The target was a putative minor capsid protein from Treponema.

Target sequence: MSKPIPLKLLVHTVTVRRNLGIDEDRNVIWSEPETVAPVRCEPVKAEVLAGNGVQRDDKLTLFVDCTHSAFVPEKGMQVEFLGTAYTVREATPYFADTANVHHYEAALV

Starting minibinder sequence: SPLYWVDFEEDGVPYSAEVESLEQVIEEIKRFLRENLGVDVSDERVRILSIFDINGGKLLYRNPDQ

Folding the sequences together gives this model.
């Protein structure tokens, strides 16, 4: 059985909110915040370009290990990290030696 | 020796595995694929996406061409 992402790599905490729709002034209505830890937010280098899920606008990659967290990132969620709010553009499941998802990588813009 | 956490792709499917040696990373990935998925692949079928140094707690490599 493949091991989870090592805890030494999961050094961050984020706050997540779900998109519940828009109000009459066309502002997004967000859910109550949820704290998610431990995770890793890895900055995206400017030279990493589009292909299999990396886009020019991506700022961070959020790693969420399924052994250490039950949180499942989804497109459209807000992720706040170090005072800056990002939107999940895409969440990709990664596998190991089973059909269960080992971890997720979410592209944050 | 230090362990590394590697994200890679084979036939469009993303995987993660631990490897012990960066010098042997492709060979260790091929062993992972054979032992866990029953698949024998050539070196060029494996696309490394990222490598983390577990003991150092840091990213060593991120593939710019995806």
């Amino acid at each position: 059985m493949s091991k989870p992402i090592p805890l030494k790599l999961l050094v961050h905490t984020v706050t997540v909110r779900r998109n519940l729709g828009i109000d009459e002034d066309r502002n997004v209505i967000w859910s109550e915040p949820e704290t998610v830890a431990p995770v890793r937010c890895e900055p995206v280098k400017a030279e990493v370009l589009a292909g299999n899920g990396v886009q020019r606008d991506d700022k961070l990659t959020l790693f969420v290990d399924c052994t250490h967290s039950a949180f499942v990132p989804e497109k459209g969620m807000q992720v706040e990290f170090l005072g800056t709010a990002y939107t999940v553009r895409e969440a990709t499941p990664y596998f190991a030696d089973t059909a269960n998802v080992h971890h997720y990588e979410a592209a944050l813009v | 020796s230090p362990l590394y956490w590697v994200d890679f792709e084979e036939d469009g499917v993303p995987y993660s595995a631990e490897v012990e040696s960066l010098e042997q990373v492709i060979e260790e990935i091929k062993r992972f694929l054979r032992e866990n998925l029953g698949v024998d692949v050539s070196d060029e079928r494996v696309r490394i996406l990222s490598i983390f140094d577990i003991n150092g707690g840091k990213l060593l490599y991120r593939n710019p061409d995806q």

Every structure and binding outcome described here was computed, not measured.

Candidate 1 carried the binder mutations L22->K, S50->R and Q66->R, which were expected to leave the complex with the target essentially unchanged. They added positive charge to two loops and strand 3, but the binder had no reliable placement with or without them. The starting sequence remained the best design so far.

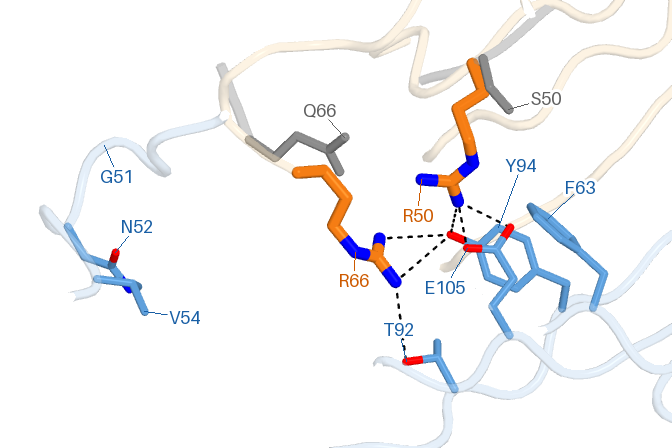
Binder Q66->R and S50->R with target F63, T92, Y94 and E105, showing old side chains in gray, new ones in orange and target residues in blue. Dashes in these pictures mark polar contacts in a single prediction; some don't hold up in repeat predictions, and the text doesn't count them.

In candidate 2, W5->M, S16->K and K58->R weakened predicted binding and were dropped. They lay in strands 1, 2 and 4, and no dependable contacts were available to explain the loss.

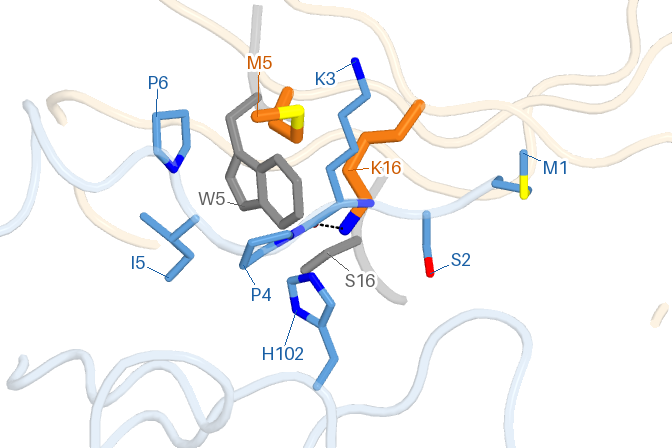
Binder W5->M and S16->K with target M1 through P6 and H102.

Candidate 3, the K58->E variant, was predicted to bind about as well as the best design so far. Reversing this charge on strand 4 left the docking uncertain, and the mutation was not kept.

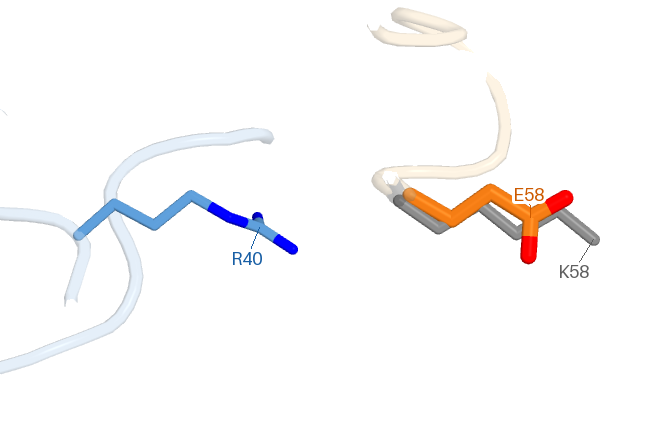
Binder K58->E with target R40.

In candidate 4, D7->M, F52->D and Q66->T were expected to weaken the complex. They removed an acid from strand 1, replaced a strand 3 aromatic ring with an acid and shortened the terminal side chain. The binding mode stayed unresolved, and the set was discarded.

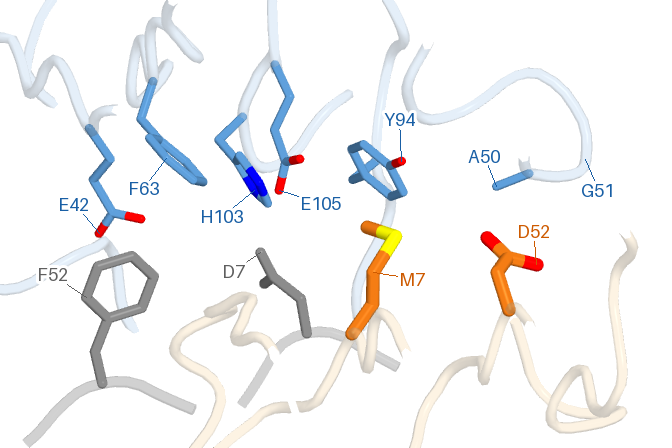
Binder D7->M and F52->D with target E42, F63, Y94, H103 and E105.

In candidate 5, E9->V had no appreciable effect on predicted binding. Valine generally suits a strand, but placing it in strand 1 yielded no defined interface, and it was not adopted.

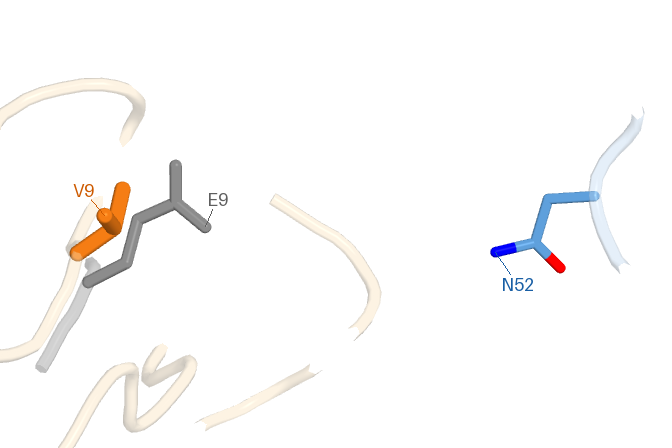
Binder E9->V with target N52.

Candidate 6, the variant with Y15->P, E18->P and Q66->Y, was predicted to bind less avidly than the best design so far and was rejected. Proline lacks the amide hydrogen used in strand pairing, so two in strand 2 may have disturbed the sheet, although no trustworthy contacts supported this.

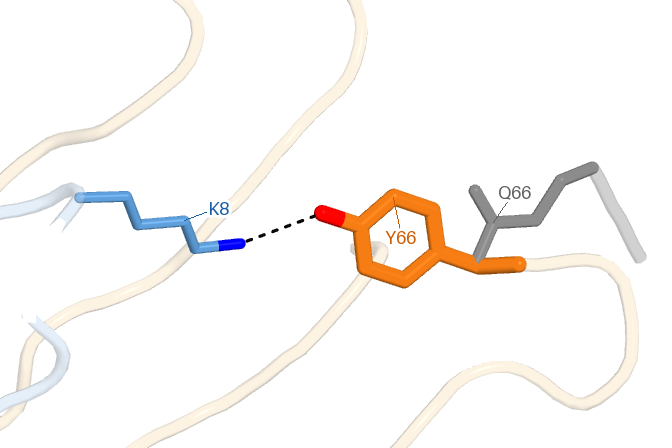
Binder Q66->Y with target K8, the old binder superimposed on the new pose.

In candidate 7, R62->K, P64->V and Q66->I were expected to weaken the complex. These mutations in strand 4 and the terminal loop left the binder's position uncertain and the decline unexplained. None was retained.

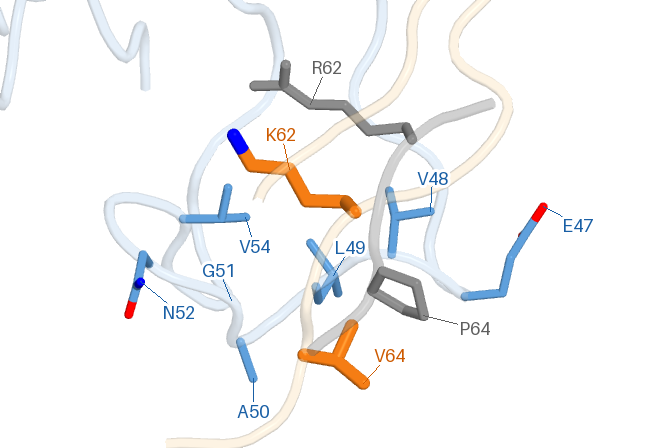
Binder R62->K and P64->V with target E47 through N52 and V54.

In candidate 8, F52->L weakened predicted binding and was dropped. Neither version docked convincingly, but since leucine is also hydrophobic, the result suggested that this strand 3 position benefited from the size or flatness of a ring.

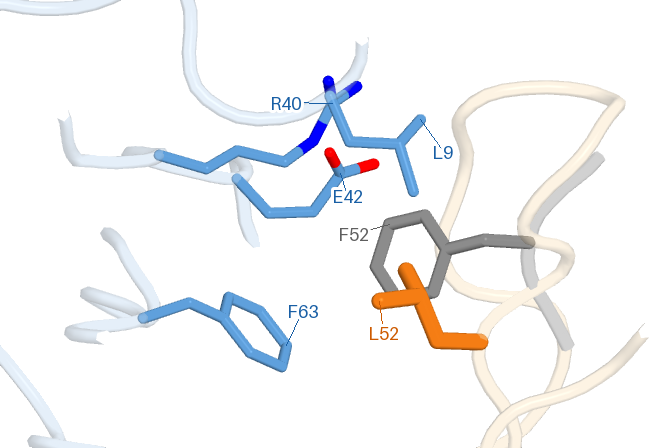
Binder F52->L with target L9, R40, E42 and F63.

Candidate 9, the variant with E18->L, V25->L and F32->H, was predicted to bind less avidly than the best design so far. The mutations altered strand 2 and helix 1 without producing an interpretable interface, and the starting sequence stayed in place.

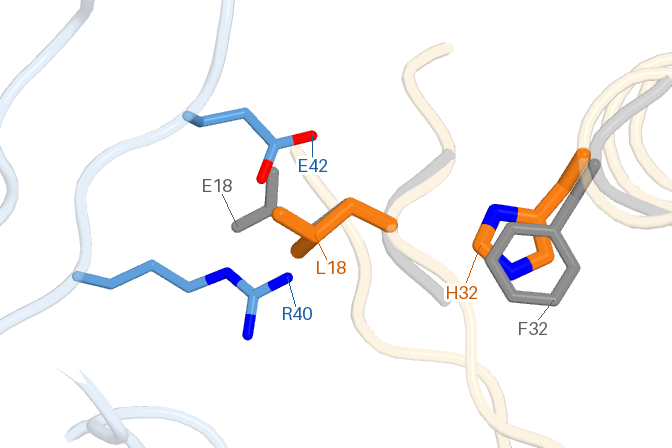
Binder E18->L and F32->H with target R40 and E42, the old binder superimposed on the new pose.

In candidate 10, W5->F, E18->Q and Q66->R were expected to strengthen the complex greatly. The previously unplaced binder now adopted a well-defined position. On strand 1, its F5 rested against target I5, L9 and H103, a largely nonpolar patch suited to a phenyl ring. On strand 2, its Q18 hydrogen-bonded to the backbone of target K3 and P4 and lay against target P6. Unlike glutamate, glutamine can donate hydrogen bonds to backbone carbonyls. The binder's terminal R66 formed a salt bridge with target E105.

No single mutation could be credited, and Q66->R had brought no gain with different partners in candidate 1. All three were carried forward in the new best design so far.

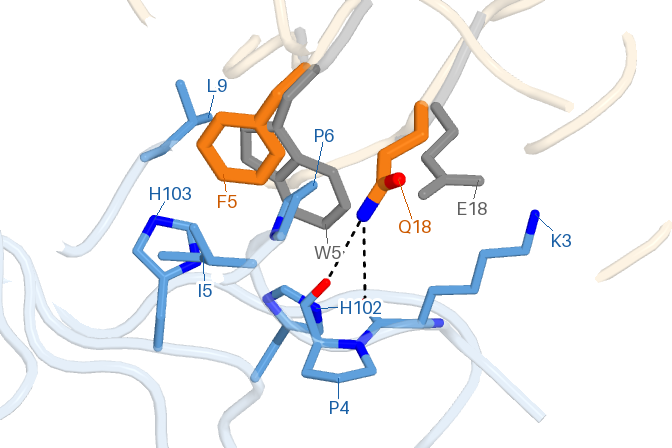
Binder W5->F and E18->Q with target K3, P4, I5, P6, L9 and H103.

In candidate 11, D7->P improved predicted binding. On strand 1, binder D7 had touched target Y94 while holding its negative charge near target E105. Proline kept the tyrosine contact without the charge, so relief of repulsion was a plausible cause. Binder F5 also gained contact with target F63, and binder S16 a hydrogen bond to target H102. This candidate became the best design so far.

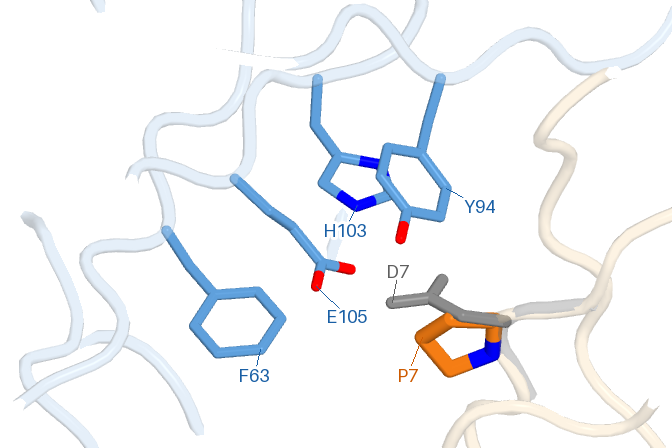
Binder D7->P with target F63, Y94, H103 and E105.

Candidate 12, the F52->Y variant, was predicted to bind about as well as the best design so far. Both rings sat against target L9, R40, E42 and F63, and tyrosine added a hydrogen bond to that glutamate. The bond may only have repaid the cost of removing water from the polar groups. Phenylalanine was retained.

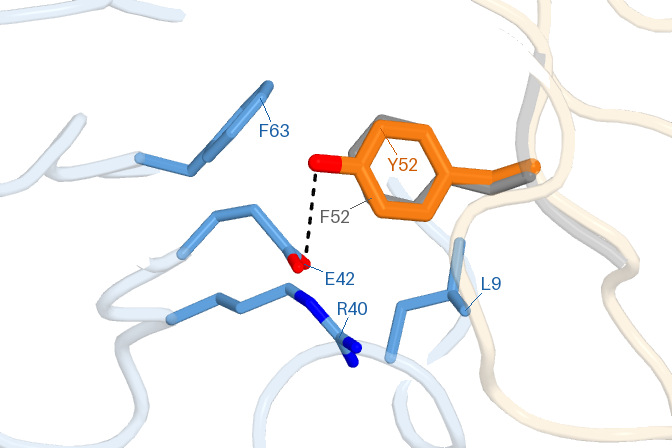
Binder F52->Y with target L9, R40, E42 and F63.

In candidate 13, Q18->S, Q24->E and N55->D were expected to weaken the complex. Binder S18, probably too short to reach, lost the glutamine's contacts with target K3, P4 and P6. Binder F5 also exchanged target F63 and H103 for target P6 and H102. In the binder's loops, position 24 made no lasting contact in either form, while D55 turned a hydrogen bond with target K8 into a salt bridge. The lost glutamine was the likeliest cause, though it was not tested alone. The set was rejected.

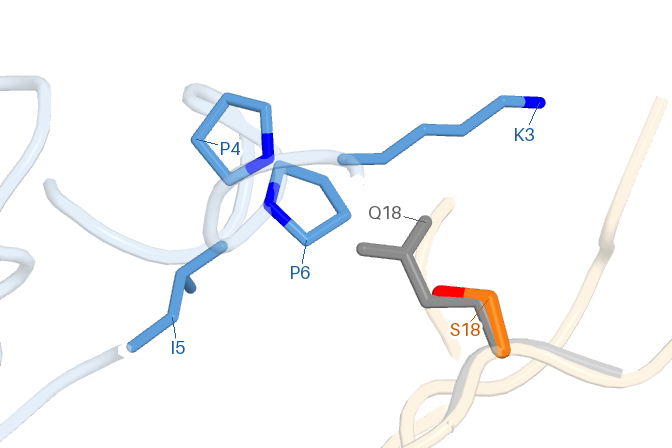
Binder Q18->S with target K3, P4, I5 and P6.

In candidate 14, Y15->H, L49->I and L59->F sharply weakened predicted binding and were discarded. Binder Y15 (strand 2), L49 (a loop) and L59 (strand 4) had contacted target F95, Y94 and E42, respectively; afterwards, the binder could no longer be placed reliably. A smaller and more polar ring, altered branching or added bulk could each have spoiled the fit, but their effects could not be separated.

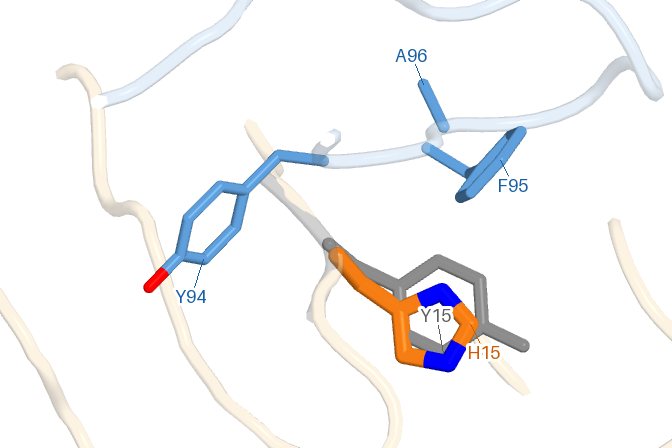
Binder Y15->H with target Y94, F95 and A96.

Candidate 15, the variant with S16->T, F32->L and L37->M, was predicted to bind less avidly than the best design so far. On strand 2, binder T16 preserved backbone pairing with target F95, but replaced serine's hydrogen bond to target H102 with packing against target H102 and H103. In helix 1, binder L32 lost the ring's contact with target A96 and only grazed target M1. Binder position 37 merely brushed target A96 in both forms. Either the lost hydrogen bond or the lost ring may have mattered, and none of the mutations was kept.

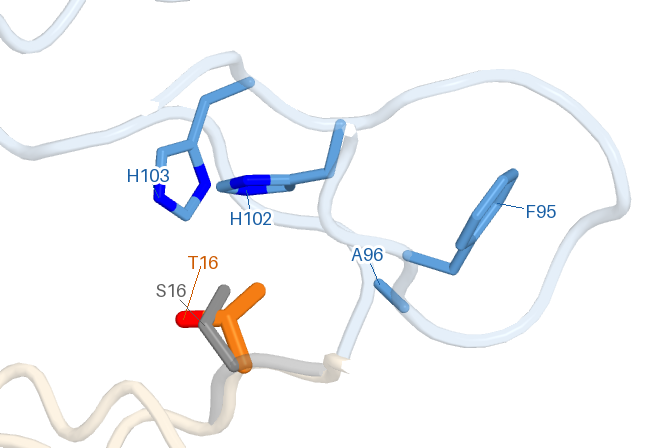
Binder S16->T with target F95, A96, H102 and H103.

In candidate 16, E10->L, N55->D and K58->R were expected to leave the complex about as stable as before and were not adopted. Binder position 10, on strand 1, made no persistent contact, and position 58 stayed at the fringe of target L9 and R40. Binder D55 again replaced a hydrogen bond to target K8 with a salt bridge, and binder Y15 gained contact with target A96. Neither candidate with this salt bridge improved, suggesting that it offered little over the neutral bond.

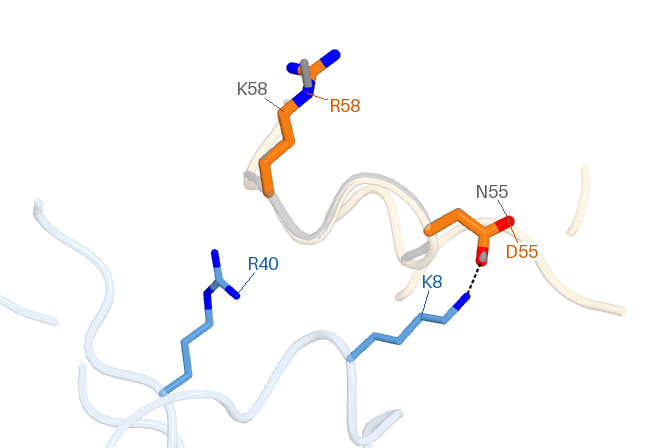
Binder N55->D and K58->R with target K8 and R40.

In candidate 17, P14->F had no clear effect on predicted binding. Both residues, on strand 2, lay against target T92 and Y94 and made a main-chain hydrogen bond with target F95, while binder S16 gained packing against target H102. The larger ring found no new partner, which may explain the similar outcome, and proline was retained.

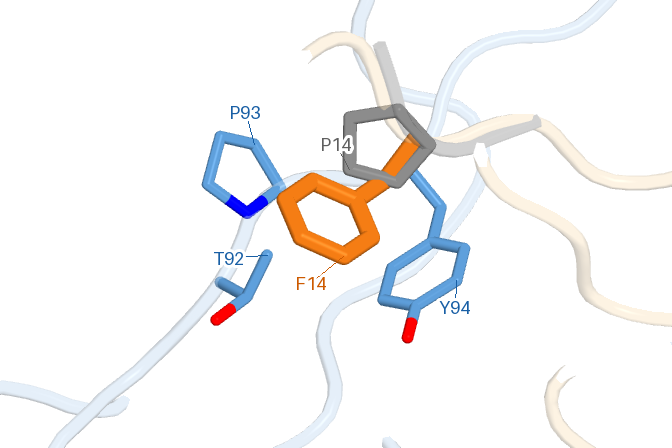
Binder P14->F with target T92, P93 and Y94.

The best design overall was candidate 11, carrying W5->F, D7->P, E18->Q and Q66->R. It had a confidently modelled interface and was predicted to bind far better than the starting design.

Final sequence: SPLYFVPFEEDGVPYSAQVESLEQVIEEIKRFLRENLGVDVSDERVRILSIFDINGGKLLYRNPDR

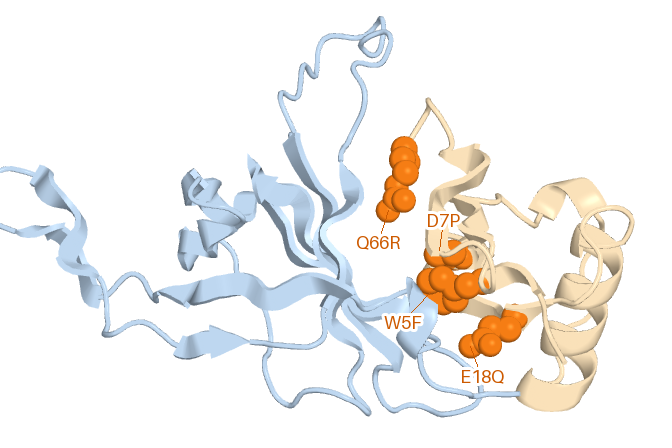
The whole final complex, with the target in pale blue, the binder in pale orange and side chains that differ from the start as orange spheres.

Overall, the predictions favored a binder whose strand 2 paired with the backbone of target F95 through positions 14 and 16, surrounded by aromatic and nonpolar packing. Binder F5 and an aromatic ring at position 52, phenylalanine or tyrosine, covered the patch around target L9 and F63. Binder P7, P14 and L49 met target Y94, while binder Y15 and F32 met target F95 and A96. Position 14 also tolerated phenylalanine.

The favored design added specific polar contacts: binder S16 to target H102, binder Q18 to the target's N-terminal backbone, and binder R66 to target E105, Y94 and the backbone of target R56.

On the binder, the predictions argued most directly against aspartate at position 7, beside target E105, and against leucine in place of the ring at 52. With less certainty, because the mutations came in groups, they disfavored prolines at 15 and 18, threonine at 16, a short side chain at 18, loss of the phenyl ring at 32, and reshaping positions 15, 49 and 59 together.